# Designing a nanobody against ribosomal protein uL23

The surface covered by this nanobody was a largely hydrophobic patch, where the target's N-terminal segment, the aromatic end of a helix and the C-terminal tail came together. The target was large ribosomal subunit protein uL23 from Chloroflexota. All structures and binding changes described here came from computation, and none was measured.

Target sequence: MNPYQVVIRPIITEKSAIAAEQGQYTFLVDERANKVEIAEAVSYIFDVDVIKVRVQNRSPKFGRWGRKRVKRQSAQKKAIVTLPAGQRIEAFEGV

Starting nanobody: QVQLQESGGGLVQAGGSLRLSCAASGSISSIYVMGWYRQAPGKQRELVAAINSSGRAMYANSVKGRFTISRDNAANTVYLQMNSLKPEDTAVYYCNVPALLGSGPLQYYWGQGTQVTVSS

Numbering runs sequentially along each chain rather than following an antibody scheme. At the start, the binder's CDR2 wrapped around target Tyr44, while CDR1, CDR3 and the framework shared target Tyr4. A script chose the replacements, always in the binder, and each trial was compared with the baseline, meaning the best design up to that point.

## Trial 1: p.Tyr32Ile, p.Ser103Asn, p.Tyr108Arg

Tyr32 in CDR1 lay against target Ile45 and Phe46. In CDR3, Ser103 grazed target Gly94 and Val95, and Tyr108 rested on target Tyr4. The variant ranked worse and was dropped.

No reliable binding geometry emerged. Removing two aromatic rings from a hydrophobic interface was a plausible cause, but the replacements could not be judged separately.

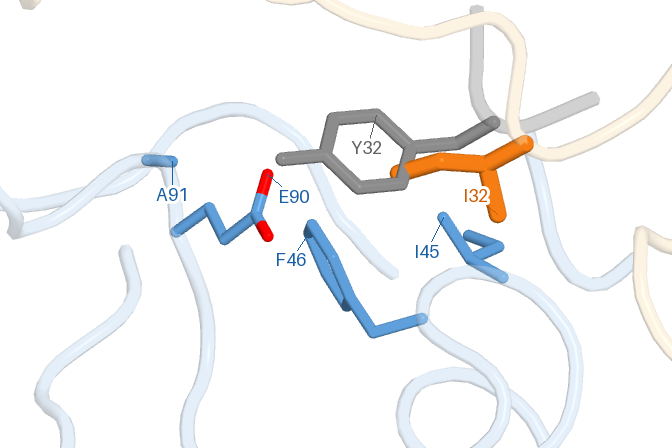
The p.Tyr32Ile site with target Ile45, Phe46, Glu90 and Ala91, showing the old side chain in gray, the new one in orange and target residues in blue. Each close-up shows one of several predicted models, with close polar atoms joined by dashes; the discussion ignores those that don't recur across predictions.

## Trial 2: p.Ser54Phe

Ser54 in CDR2 made only a glancing contact with target Asp47. With phenylalanine there, predicted affinity decreased, so serine stayed.

The complex could not be modelled with confidence. A large nonpolar ring was probably a poor neighbour for a carboxylate, which prefers water or a hydrogen-bond donor.

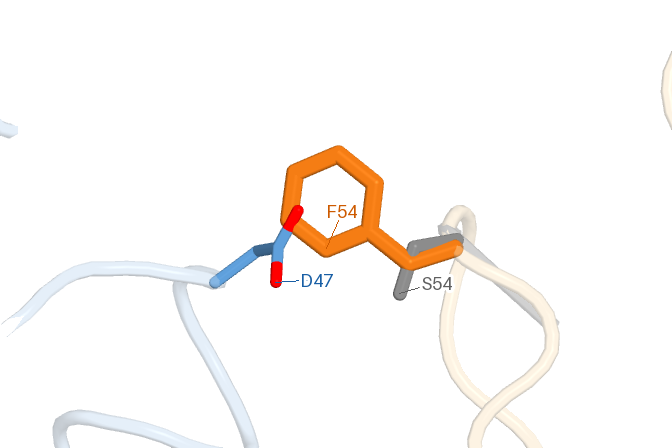
The p.Ser54Phe variant laid onto the earlier design's pose, with target Asp47.

## Trial 3: p.Ala50Asp, p.Asn52Asp, p.Tyr108Asn

Ala50 and Tyr108 both touched target Tyr4. The backbones of Ala50 and Asn52 hydrogen-bonded to target Tyr44, and Asn52 also packed against that residue and bonded to its backbone. This combination came out behind in the prediction and was discarded.

Its placement was uncertain. Two new carboxylates near the tyrosines and target Asp47 may have been costly, as may the loss of the Tyr108 ring.

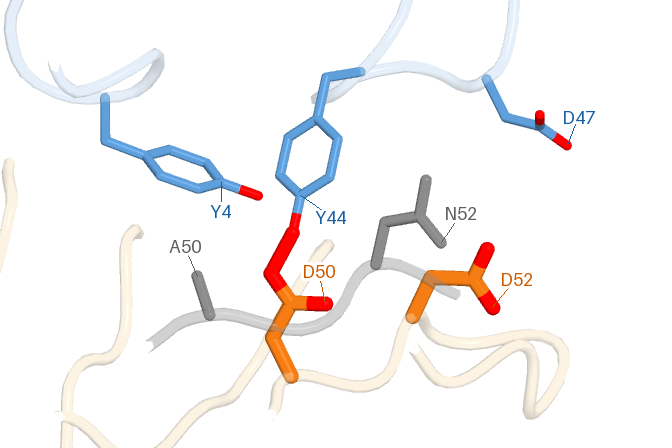
The p.Asn52Asp and p.Ala50Asp sites with target Tyr4, Tyr44 and Asp47.

## Trial 4: p.Arg56Lys, p.Pro98Leu

Arg56 in CDR2 leaned on target Tyr44 and bonded to it through the main chain, while Pro98 in CDR3 sat against target Tyr4. The variant was predicted to bind more tightly and became the baseline.

Lys56 kept both of arginine's interactions, and Leu98 only brushed target Tyr4 and Ile45. These contacts did not explain the gain.

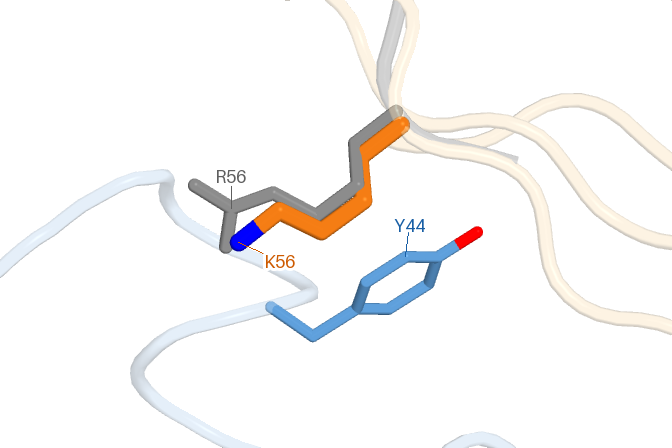
The p.Arg56Lys site with target Tyr44.

## Trial 5: p.Ser30Arg, p.Ser103Pro, p.Leu106Met

Ser30 in CDR1 hydrogen-bonded to target Glu90, Ser103 had no persistent partner in this baseline, and Leu106 in CDR3 covered target Pro10, Phe46 and Ala91. Predicted affinity was essentially unchanged, and none of the replacements was retained.

Arg30 formed a salt bridge with Glu90, Pro103 reached target Val95, and Met106 kept leucine's partners. Exposed salt bridges often barely repay the cost of shedding water, though gains and losses might also have cancelled here.

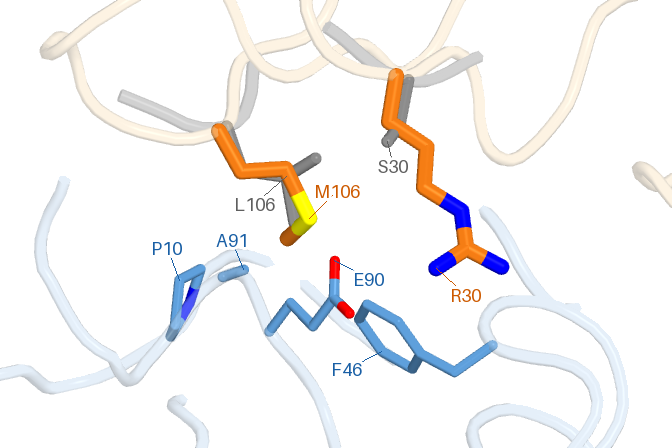
The p.Leu106Met and p.Ser30Arg sites with target Pro10, Phe46, Glu90 and Ala91.

## Trial 6: p.Tyr32Phe, p.Ala50Pro, p.Asn52His

Tyr32 covered target Ile45 and Phe46, Ala50 touched target Tyr4, and both Ala50 and Asn52 hydrogen-bonded to target Tyr44. The design ranked far worse, leaving the baseline in place.

No dependable pose was found. Proline may have distorted the strand holding Tyr44, but the bulkier histidine or the missing Tyr32 hydroxyl could also have contributed.

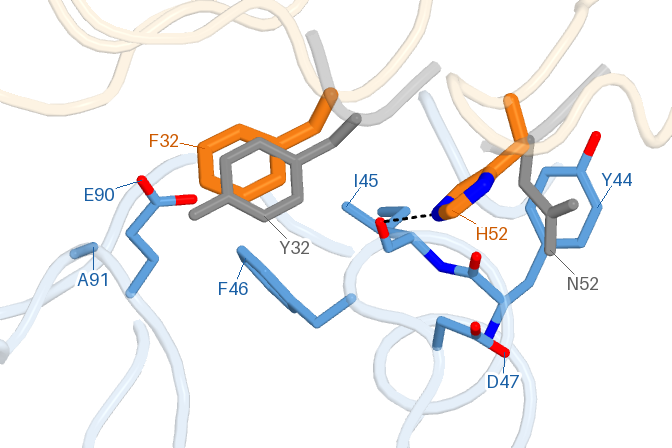
The p.Asn52His and p.Tyr32Phe sites with target Tyr44, Ile45, Phe46, Asp47, Glu90 and Ala91.

## Trial 7: p.Asn96His, p.Pro105Asn, p.Leu106Met

All three positions lay in CDR3. Asn96 skimmed target Tyr4, Pro105 had no lasting contact, and Leu106 lay on target Pro10, Phe46 and Ala91. Predicted affinity increased, and the set was carried forward.

His96 packed against Tyr4 and bonded to it through its backbone. Asn105 stayed clear of the target, and Met106 kept the same neighbours. Elsewhere, binder Tyr32 gained a hydrogen bond to the backbone of target Ala91, and Tyr108 reached target Val7. The loop may have settled more snugly, although no single replacement could be credited.

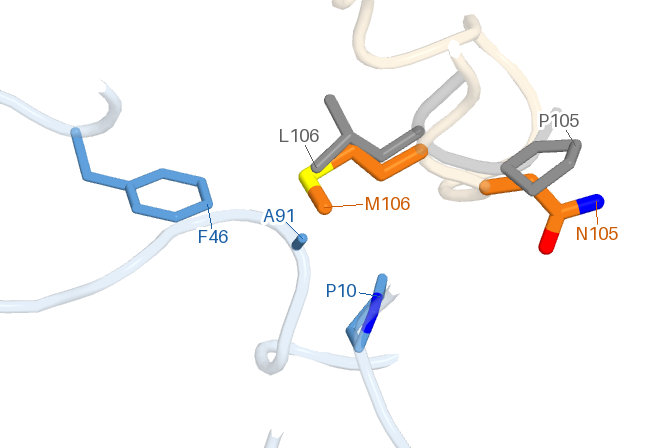
The p.Leu106Met and p.Pro105Asn sites with target Pro10, Phe46 and Ala91.

## Trial 8: p.Val33Gln, p.Met58Tyr

Val33 in CDR1 nestled among target Tyr4, Tyr44 and Ile45, with its backbone bonded to Tyr4. Met58 in CDR2 touched target Pro3 and Tyr44. The pair came out far behind in the prediction and was rejected.

The binder could not be placed reliably. Glutamine probably suited the hydrophobic recess poorly, and a rigid ring at 58 may have added crowding.

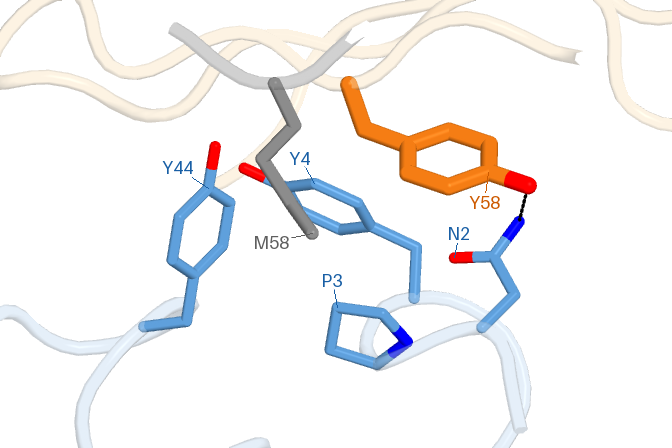
The p.Met58Tyr site with target Asn2, Pro3, Tyr4 and Tyr44.

## Trial 9: p.Ile51Pro

Ile51 in CDR2 met the target only through a main-chain hydrogen bond to Tyr44. Predicted affinity was far lower with proline, so isoleucine remained.

There was no trustworthy pose to inspect. Proline lacks an amide hydrogen and restricts backbone angles, so it likely disrupted this stretch of strand.

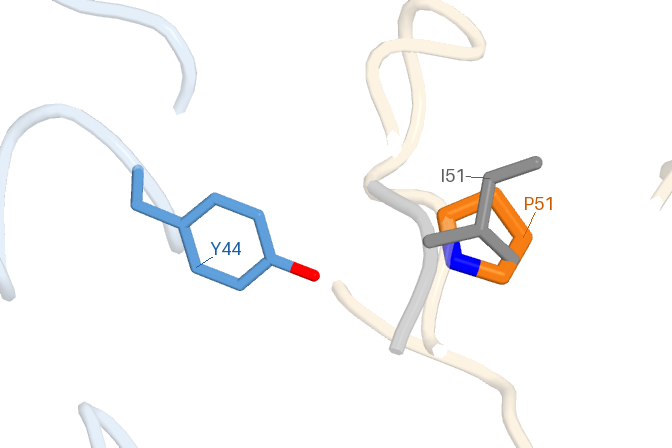
The p.Ile51Pro site with target Tyr44.

## Trial 10: p.Ser103Pro

Ser103 in CDR3 had no consistent contact with the target. This single replacement was predicted to bind far more tightly and gave the new baseline.

Pro103 packed against target Gly94 and Val95. Binder Gly104 gained a backbone-to-backbone hydrogen bond with target Ala91, and Leu98 settled on target Ile45, although Met106 lost Ala91. Proline probably stiffened the loop in a shape that matched the target's tail. The same replacement had brought no net gain in trial 5, so the different baseline or the accompanying replacements apparently mattered.

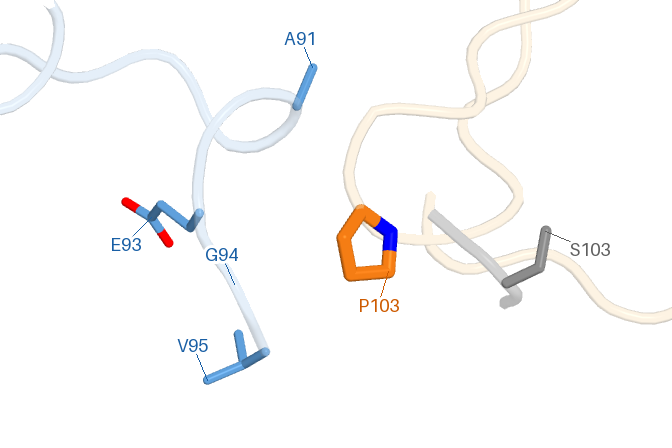
The p.Ser103Pro site with the old binder laid onto the new pose, beside target Ala91, Glu93, Gly94 and Val95.

## Trial 11: p.Ser54Ala, p.Leu98Val, p.Gly104Ile

Ser54 now hydrogen-bonded to target Asp47, Leu98 rested on target Ile45, and Gly104 paired with the backbone of target Ala91. The variant ranked far worse and was set aside.

Ala54 could not keep serine's bond, and Val98 touched target Tyr4 instead of Ile45. Ile104 retained the Ala91 bond and reached target Ile12, but binder Val33 and His96 lost their backbone bonds to Tyr4. The added packing seemingly could not offset these losses.

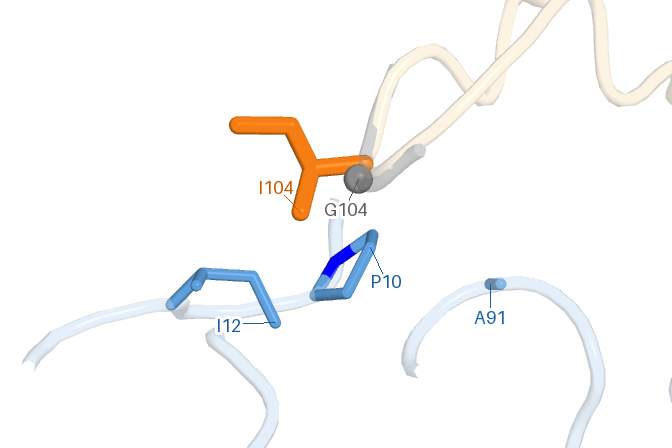
The p.Gly104Ile site with target Pro10, Ile12 and Ala91.

## Trial 12: p.Leu100Ser

Leu100 in CDR3 lay across target Glu90 and Ala91. With serine, the design was predicted to bind far more weakly, and leucine was kept.

Ser100 made no stable contact, and binder Pro103 lost target Val95 while gaining Glu93. Leucine's nonpolar bulk probably both covered this helical turn and positioned the rest of the loop.

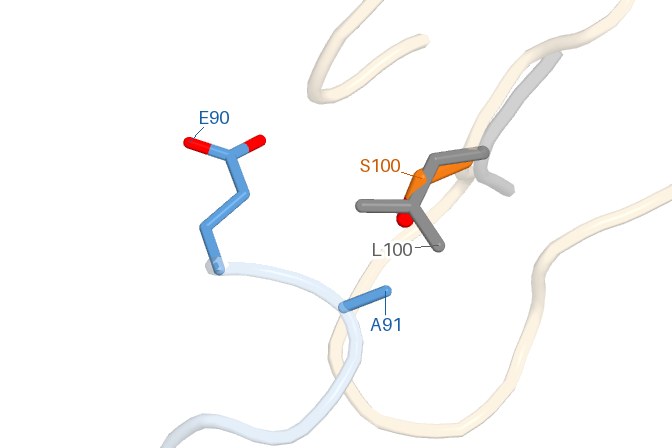
The p.Leu100Ser site with target Glu90 and Ala91.

## Trial 13: p.Val33Asn

Val33 packed among target Tyr4, Tyr44 and Ile45 and bonded to Tyr4 through its backbone. Predicted affinity was lower, so the baseline stood.

Asn33 hydrogen-bonded to Tyr4 and the Ile45 backbone but packed only on Tyr4. Binder Tyr32 lost Ile45, and His96 lost its backbone bond to Tyr4. New polar bonds appeared to be a poor trade for a close hydrophobic fit.

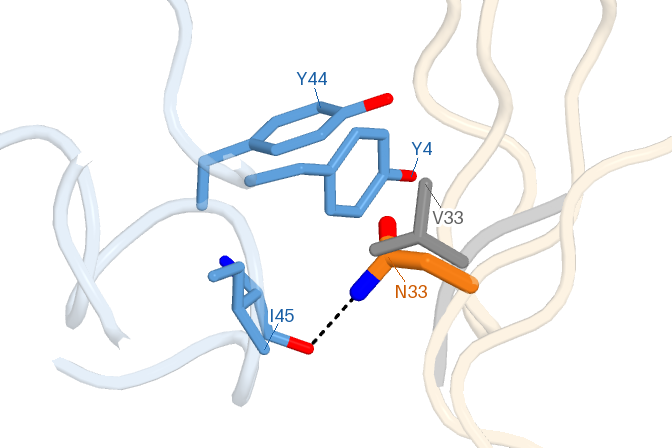
The p.Val33Asn site with target Tyr4, Tyr44 and Ile45.

## Trial 14: p.Val33Trp, p.Pro103Tyr

Val33 filled the space between target Tyr4, Tyr44 and Ile45, and Pro103 lay on target Gly94 and Val95. These replacements came out far behind in the prediction and were not kept.

Trp33 touched target Pro3, Tyr4 and Tyr44, while Tyr103 spread over target Ile12, Phe92, Glu93 and Gly94. However, the backbone bonds from binder positions 33 and 96 to Tyr4, and from 51 and 52 to Tyr44, disappeared. The larger rings may have wedged the partners apart.

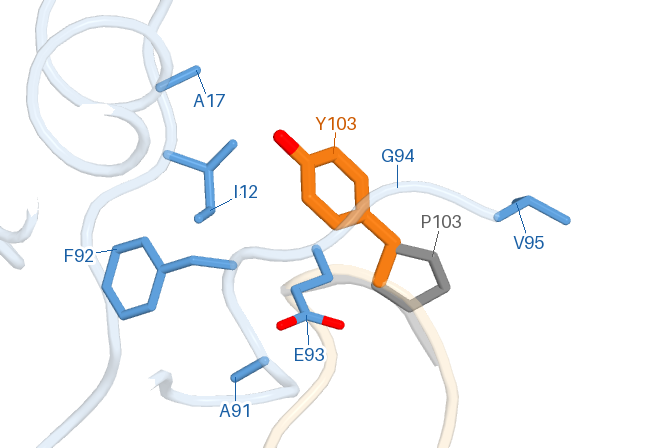
The p.Pro103Tyr site with target Ile12, Ala17 and Ala91 through Val95.

## Trial 15: p.Lys56Arg, p.Met58Leu, p.His96Asn

Lys56 packed and bonded to target Tyr44, Met58 touched target Pro3 and Tyr44, and His96 packed and bonded to target Tyr4. The variant ranked about level with the baseline, which was retained.

Arg56 and Leu58 preserved their predecessors' contacts. Asn96 kept the backbone bond to Tyr4 and exchanged packing for a side-chain hydrogen bond, while binder Ser54 lost its bond to target Asp47. Neither Lys56 nor His96 seemed indispensable in this setting.

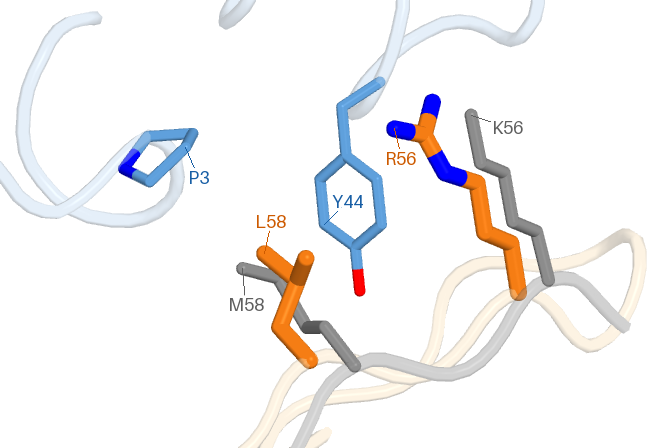
The p.Met58Leu and p.Lys56Arg sites with target Pro3 and Tyr44.

## Trial 16: p.Val33Glu, p.His96Asn, p.Pro103Ile

Val33 and His96 both packed and bonded to target Tyr4, with Val33 also touching target Tyr44 and Ile45. Pro103 covered target Gly94 and Val95. Predicted affinity decreased sharply, and the variant was discarded.

Glu33 lost Ile45 and the backbone bond, Asn96 lost steady contact, and Ile103 lay along target Glu93, Gly94 and Val95. Since Asn96 had been tolerated in trial 15, a buried charge at 33 or the loss of proline's rigidity was the likelier cause.

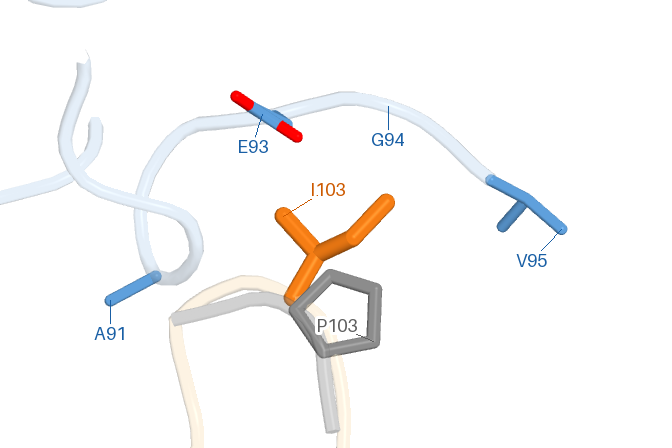
The p.Pro103Ile site with target Ala91, Glu93, Gly94 and Val95.

## What the predictions favored

The best design came from trial 10. It carried p.Arg56Lys, p.Asn96His, p.Pro98Leu, p.Ser103Pro, p.Pro105Asn and p.Leu106Met, ranked far better than the start, and had a confidently predicted interface.

Final nanobody: QVQLQESGGGLVQAGGSLRLSCAASGSISSIYVMGWYRQAPGKQRELVAAINSSGKAMYANSVKGRFTISRDNAANTVYLQMNSLKPEDTAVYYCHVLALLGPGNMQYYWGQGTQVTVSS

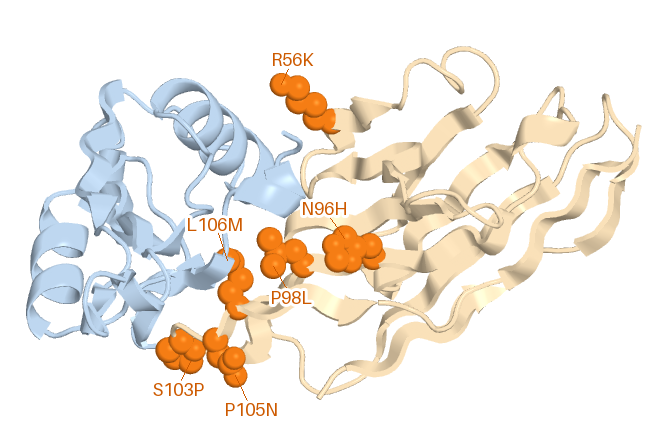
The whole final complex, with the target in pale blue, the binder in pale orange and side chains that differ from the start as orange spheres.

Around target Tyr4, Tyr44 and Ile45, the predictions favored compact, nonpolar valine at binder position 33 and an undisturbed backbone at 50 to 52. Binder Tyr32 and Tyr108 supplied aromatic packing and hydrogen bonds, though neither was tested alone. Positions 56, 58 and 96 accepted similar side chains together, and small, polar Ser54 suited target Asp47.

Along the target's tail, the predictions favored hydrophobic Leu100 over Glu90 and Ala91, and rigid Pro103 against Gly94 and Val95, with Gly104 bonding to the Ala91 backbone. They argued against polar, charged or bulky residues at 33, proline at 51, a large ring at 54 and a small polar residue at 100. Extra contacts did not pay when the backbone bonds to the two target tyrosines were lost.